Mutations in a minibinder against a VOC domain-containing protein

The target is a VOC domain-containing protein from Myxococcota.

Target sequence: MRNAPGSRALFLNLPVADLEATKAFFGGLGFDFEPRFTDARAAAMILNEGAWVMLLKREFFKTFTPRSLCETSAAVEALIAFEVGSRAEVDALTETAVAQGGQEARPPMEHGSFMYSRSFFDLDGHQWEVLYTDHEGLAGEQGAGSEDRP

Starting binder sequence: QPPPTELDDPVSTYFAMIPGGLDAELDDDTDTLRFKAANGELLSVRLSPRQKRQWKRFRKFRESQ

All structures and binding outcomes here are computed predictions, and none has been tested by experiment.

Trial 1 introduces L22F, E41D and F61E into the starting binder, the first template. Carrying these mutations, the binder is predicted to attach less firmly, and it has no reliable pose. In the template, loop residue L22 grazes target R41, strand residue E41 forms a salt bridge with target R36, and F61 in helix 2 rests on target F64, T65 and P66. A shorter acid and a charge in place of a ring could both be costly.

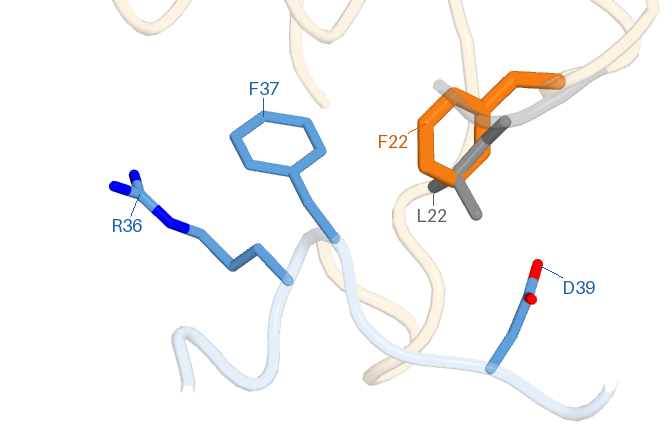
L22F near target R36, F37 and D39, with the old side chain gray, the new one orange and target residues blue. In every panel, a dashed line is a polar contact in that particular model; some don't hold up in repeat predictions, and the text doesn't count them.

In trial 2, the binder carrying V11T, L43W and F61H underperforms the template in predicted binding. Its placement is uncertain, so only the old contacts offer clues: V11 in helix 1 lies against target F11 and W52, and strand residue L43 against target R36. Positions 11 and 61 both become more polar opposite aromatic surfaces, which may weaken packing.

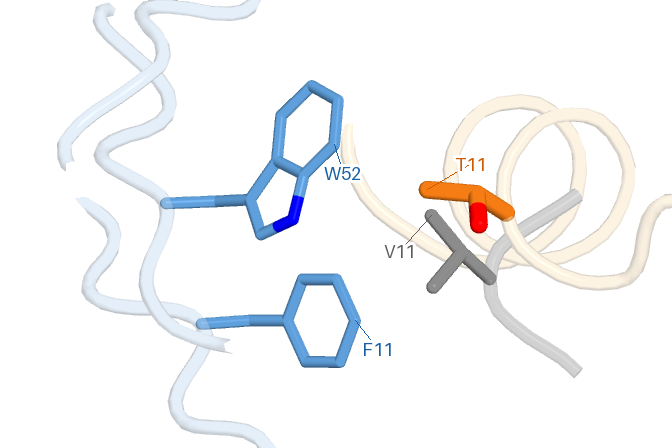
V11T, laid onto the template's pose, with target F11 and W52.

In trial 3, I18M and R62Q leave a stronger predicted binder, which becomes the template. In helix 1, M18 reaches target F64, whereas I18 had no steady partner. In helix 2, Q62 keeps the hydrogen bond to target T63 while removing a positive charge near target R41, plausibly relieving repulsion. Binder P19 and L22 also gain contact with target F60.

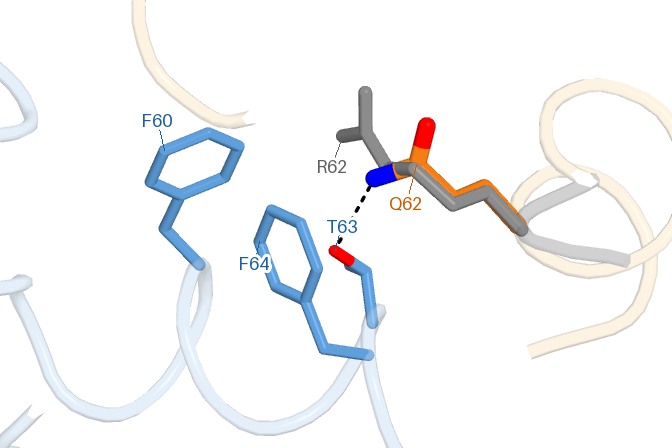
R62Q with target F60, T63 and F64.

Carrying F35Y, A37G and Q62F in trial 4, the binder is expected to attach far less firmly. No dependable pose emerges. In the template's second strand, F35 meets target F37 and A37 meets target R36. Glycine may loosen that strand, and phenylalanine cannot reproduce the side-chain hydrogen bonding of Q62.

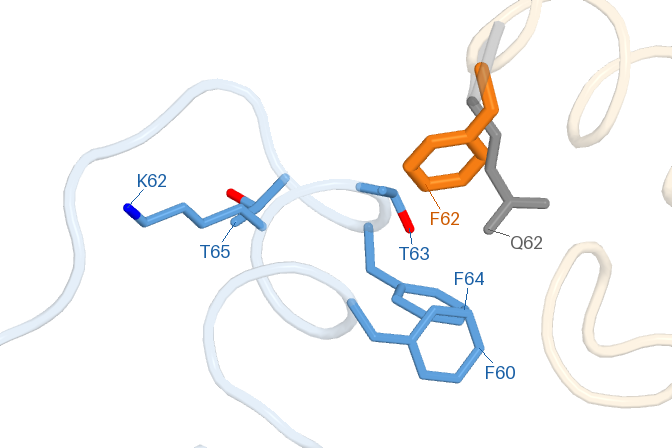
Q62F, laid onto the template's pose, with target F60, K62, T63, F64 and T65.

Trial 5 pairs Y14V with Q62W, and the variant falls far below the template in predicted binding, again without a settled pose. Y14 in helix 1 packs against target F11 and hydrogen-bonds to target N13. Valine has neither the ring nor the hydroxyl, and tryptophan may fit poorly beside target T63.

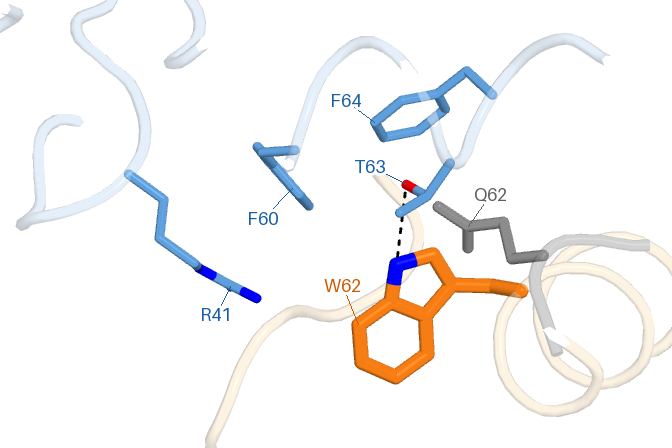
Q62W with target R41, F60, T63 and F64.

In trial 6, Y14T and D23Y leave a much weaker predicted binder that cannot be placed with confidence. Threonine has a hydroxyl but is probably too short to stand in for Y14. The loss of loop residue D23, which lightly touches target R41, may also contribute.

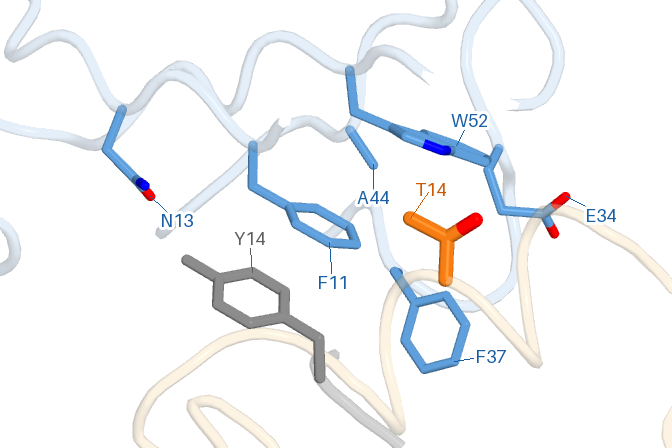
Y14T, laid onto the template's pose, with target F11, N13, F37 and W52.

Carrying V11L, F15Y and P19Y in trial 7, the binder is predicted to attach more firmly, and it becomes the template. All three sit in helix 1. L11 keeps target F11 and W52 and extends to target E34, F37, A44 and M54, covering surface that F15 largely held. Y15 stays on target F37 and hydrogen-bonds to target D39. Y19 retains the proline's contacts with target M54, L56 and F60, adds target F64, and forms a hydrogen bond to target N13 and a backbone one to target R41. The larger side chains appear to fill this hydrophobic surface while satisfying its polar groups.

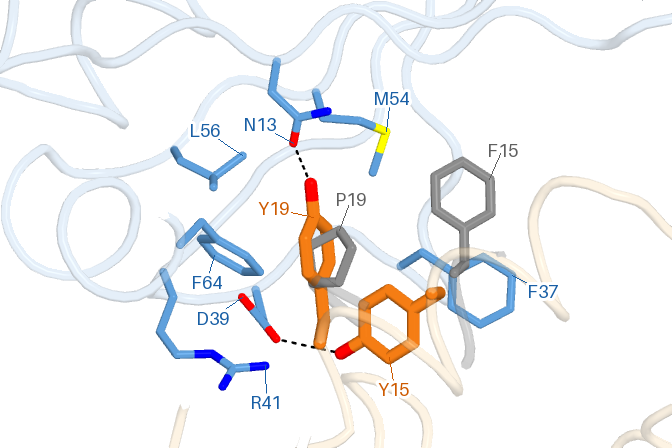
P19Y and F15Y with target N13, F37, D39, R41, M54, L56 and F64.

In trial 8, the binder carrying L7V, L11A and F35M trails the template in modelled binding. Alanine retains only target F11 and W52, M35 loses target F37, and loop residue V7 gives up slight contact with target R36 and F37. Reduced hydrophobic packing is a likely cause, though the salt bridge from binder E41 to target R36 also disappears.

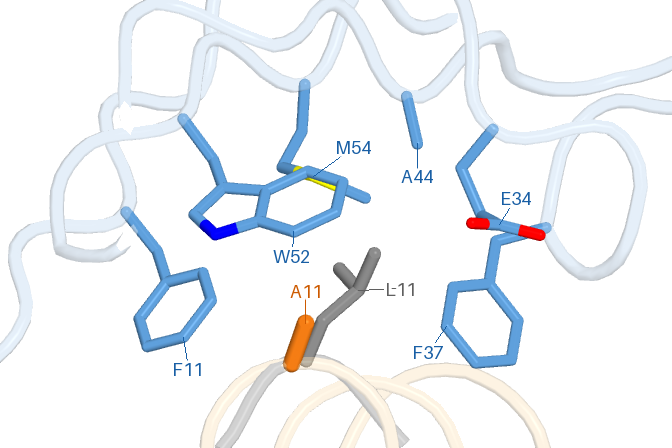
L11A with target F11, E34, F37, A44, W52 and M54.

In trial 9, L7V, S12A and F58L leave a stronger predicted binder, and all three enter the template. V7 again has no steady contact. A12 in helix 1 touches target F37 as serine did, and L58 in helix 2 touches target F64 as phenylalanine did. Binder Y19 gains target A42, but the contacts explain little. Alanine's preference for helices may help.

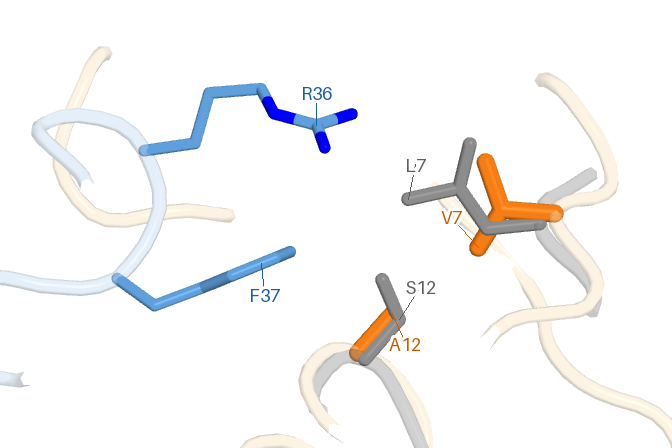
S12A and L7V with target R36 and F37.

Carrying the loop mutations D9E, D23G and D29E in trial 10, the binder is expected to attach more firmly, making it the new template. D9 had no steady partner, whereas the longer E9 forms a salt bridge with target R36. Positions 23 and 29 hold no lasting contact before or after, but nearby G21 gains a backbone hydrogen bond to target R41. Either new interaction could account for the gain.

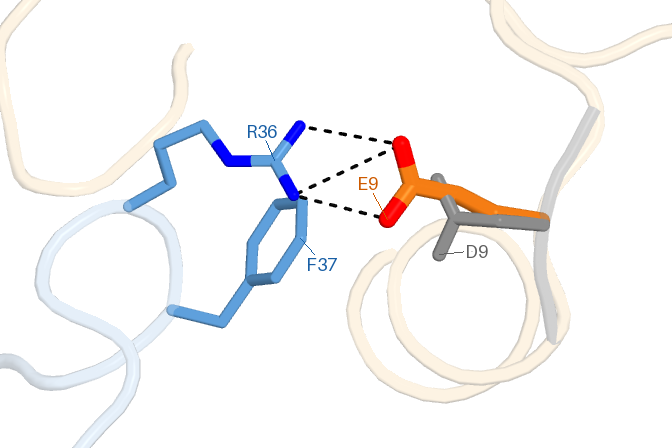
D9E with target R36 and F37.

Trial 11 combines E9D, Y19R and Q62R, and the variant greatly underperforms the template in predicted binding. D9 loses the salt bridge, and R62 loses the hydrogen bond to target T63. R19 merely brushes target F60, abandoning the tyrosine's other contacts. A charged side chain seems poorly suited to the nonpolar patch around target M54 and L56.

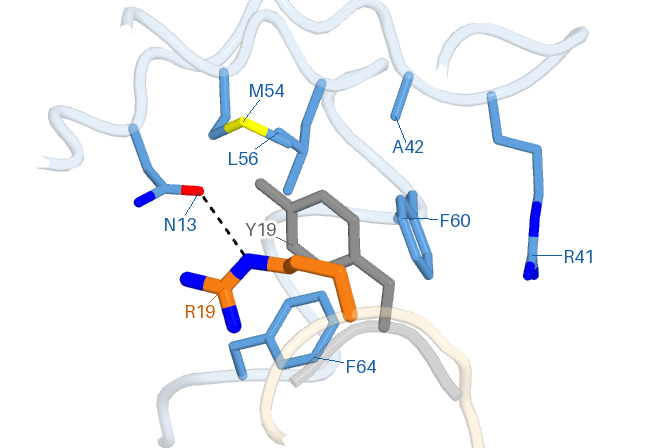
Y19R with target N13, R41, A42, M54, L56, F60 and F64.

In trial 12, Y14H and A38G leave a weaker predicted binder. H14 stays on target F11 and gains target M54, but forms no hydrogen bond to target N13. Loop residue G38 preserves the backbone-to-backbone hydrogen bond with target R36 while losing alanine's contact with target D39. The tyrosine's reach and the alanine's methyl group may both matter.

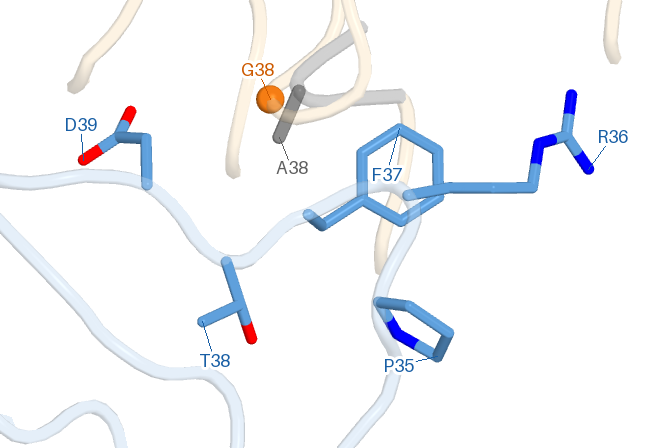
A38G with target P35, R36, F37, T38 and D39.

Carrying E9M, L58A and F61L in trial 13, the binder is predicted to attach far less firmly. M9 trades the salt bridge for packing against target F37. A58 and L61 both lose steady contact, and binder Q62 no longer hydrogen-bonds to target T63. The smaller side chains apparently release helix 2 from the surface around target F64.

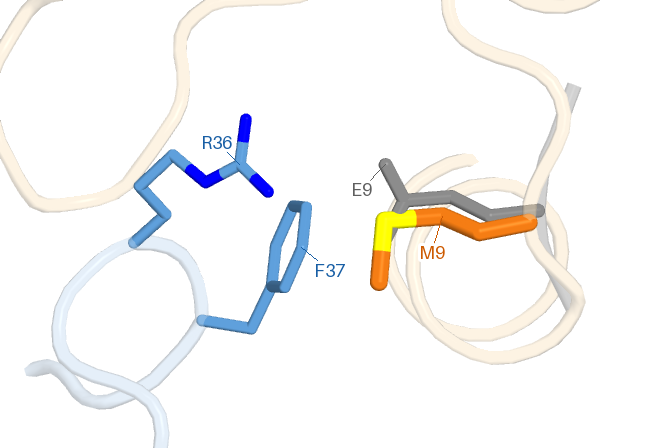
E9M with target R36 and F37.

In trial 14, the binder carrying S48T and K60E roughly matches the template in predicted binding, and the template is retained. Neither the loop position 48 nor the helix 2 position 60 engages the target before or after, which probably explains why even a charge reversal is tolerated.

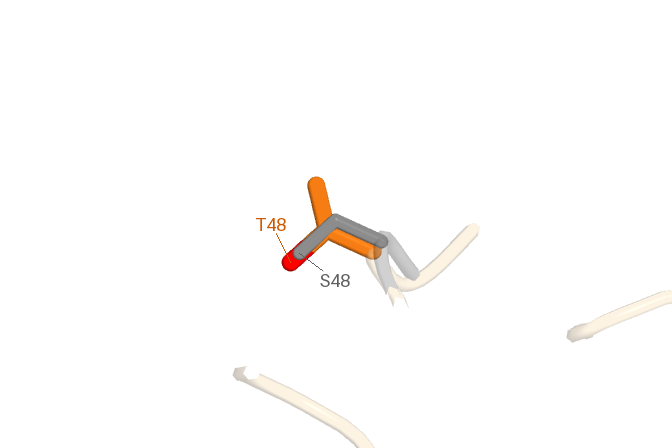
S48T, with no target residue close enough to be drawn.

In trial 15, V7L, L11V and Y19P leave a much weaker predicted binder. L7 regains only glancing contact with target R36 and F37. V11 loses target E34, A44 and M54, and P19 keeps just target F60 and the backbone bond to target R41. This supports the inference that positions 11 and 19 need enough bulk to cover the hydrophobic surface.

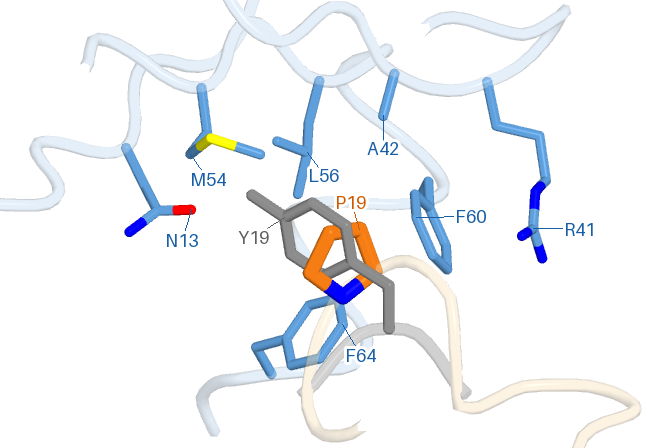
Y19P with target N13, R41, A42, M54, L56, F60 and F64.

Carrying Y15V, L22E and Q62V in trial 16, the binder is expected to attach less firmly. V15 still touches target F37 but loses target D39, and V62 touches target F64 but loses target T63. Neither valine side chain can hydrogen-bond, a plausible source of the decline. E22, like the leucine, only grazes target R41 and forms no salt bridge.

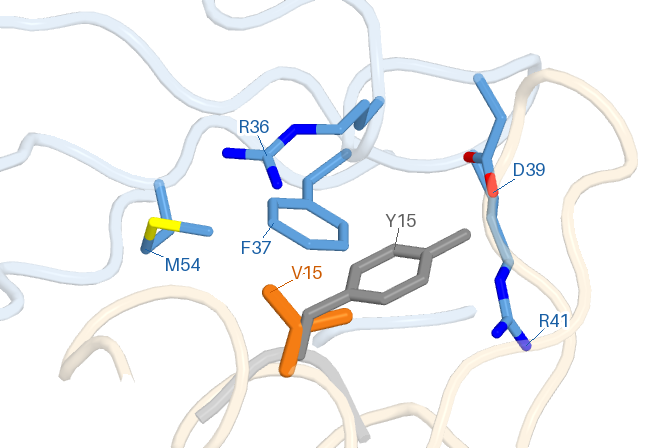
Y15V with target R36, F37, D39, R41 and M54.

In trial 17, the binder carrying E9L, Y14K and Q62N falls far short of the template in modelled binding. L9 cannot pair with the charge of target R36, K14 keeps target F11 without bonding to target N13, and the shorter N62 loses target T63 and F64. Binder Y19 also exchanges its hydrogen bonds to target N13 and R41 for one to target D39, suggesting a wider rearrangement.

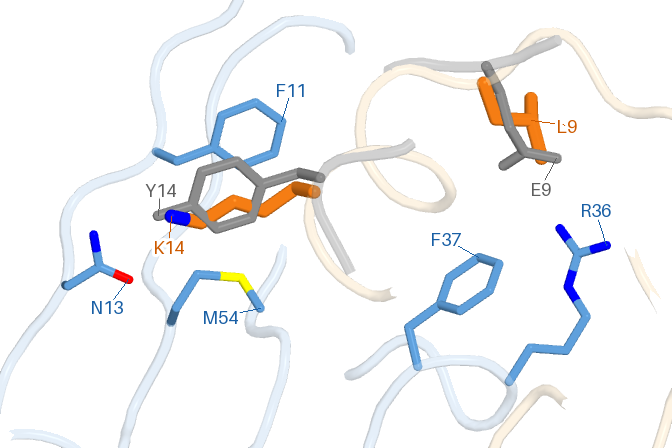
Y14K and E9L with target F11, N13, R36, F37 and M54.

In trial 18, M18I, F35L and A37E leave a much weaker predicted binder. I18 contacts target F64 more than M18 does, while L35 hardly reaches target F37. E37 lies against target R36, as alanine did, without forming a salt bridge. Loss of ring packing at position 35 may matter, and binder Y15, Y19 and G21 each lose a contact, but the size of the drop is not fully explained.

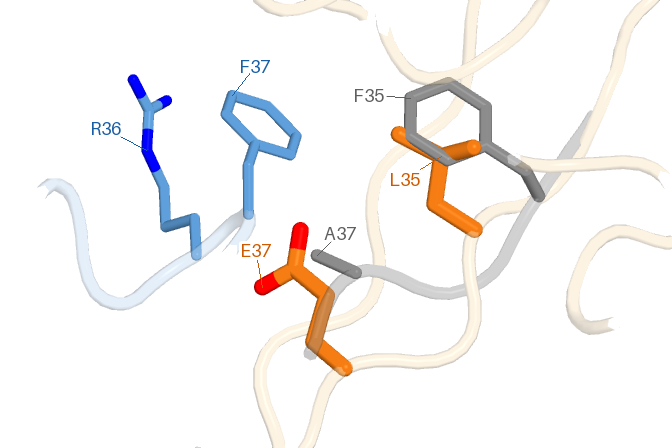
A37E and F35L with target R36 and F37.

Carrying Y15F, Y19F and A37T in trial 19, the binder is predicted to attach less firmly. F15 keeps target F37 but loses target D39, and F19 keeps the tyrosine's packing but loses the hydrogen bond to target N13. T37 still meets target R36. The missing hydroxyls are the likeliest cause, although they are not tested apart from A37T.

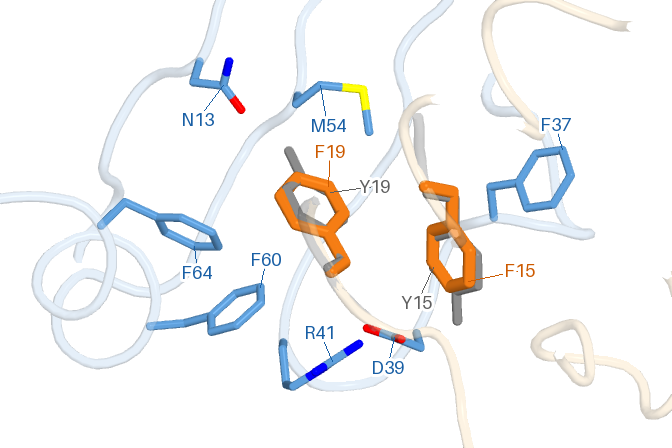
Y19F and Y15F with target N13, F37, D39, R41, M54, F60 and F64.

The best design overall comes from trial 10 and carries L7V, D9E, V11L, S12A, F15Y, I18M, P19Y, D23G, D29E, F58L and R62Q. Its predicted binding is far better than that of the starting binder, and its interface is modelled with confidence.

Final binder sequence: QPPPTEVDEPLATYYAMMYGGLGAELDDETDTLRFKAANGELLSVRLSPRQKRQWKRLRKFQESQ

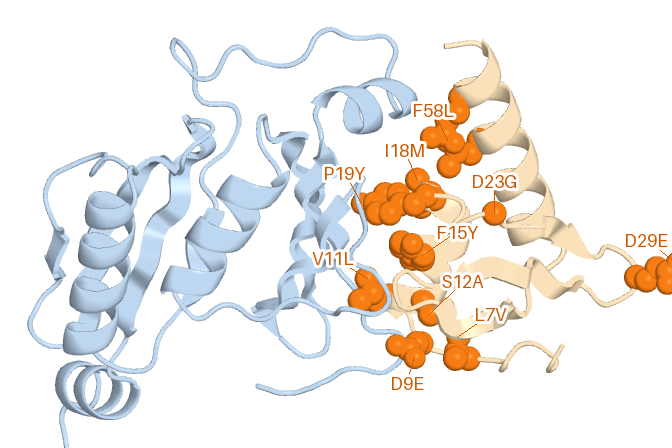
The final complex, with the target pale blue, the binder pale orange and side chains that differ from the start as orange spheres.

Because mutations always arrive together, the preferences at single positions remain inferences. The predictions favor a helix 1 that combines hydrophobic bulk with well-placed hydroxyls. Leucine at binder position 11 covers target F11, F37, A44, W52 and M54. Tyrosines at positions 14 and 19 pack against nonpolar surface and hydrogen-bond to target N13, while tyrosine at 15 spans target F37 and D39.

Around this core, the predictions favor glutamate at binder position 9 to reach target R36, phenylalanine at 35 against target F37, and alanines at 37 and 38 beside target R36. Helix 2 does best with leucine at 58 and phenylalanine at 61 against target F64, and with neutral glutamine at 62 bonding to target T63. The models disfavor shrinking the hydrophobic side chains at 11, 19 and 61, removing the tyrosine hydroxyls, and placing arginine at 19 or 62. Binder positions 48 and 60, away from the interface, appear tolerant of change.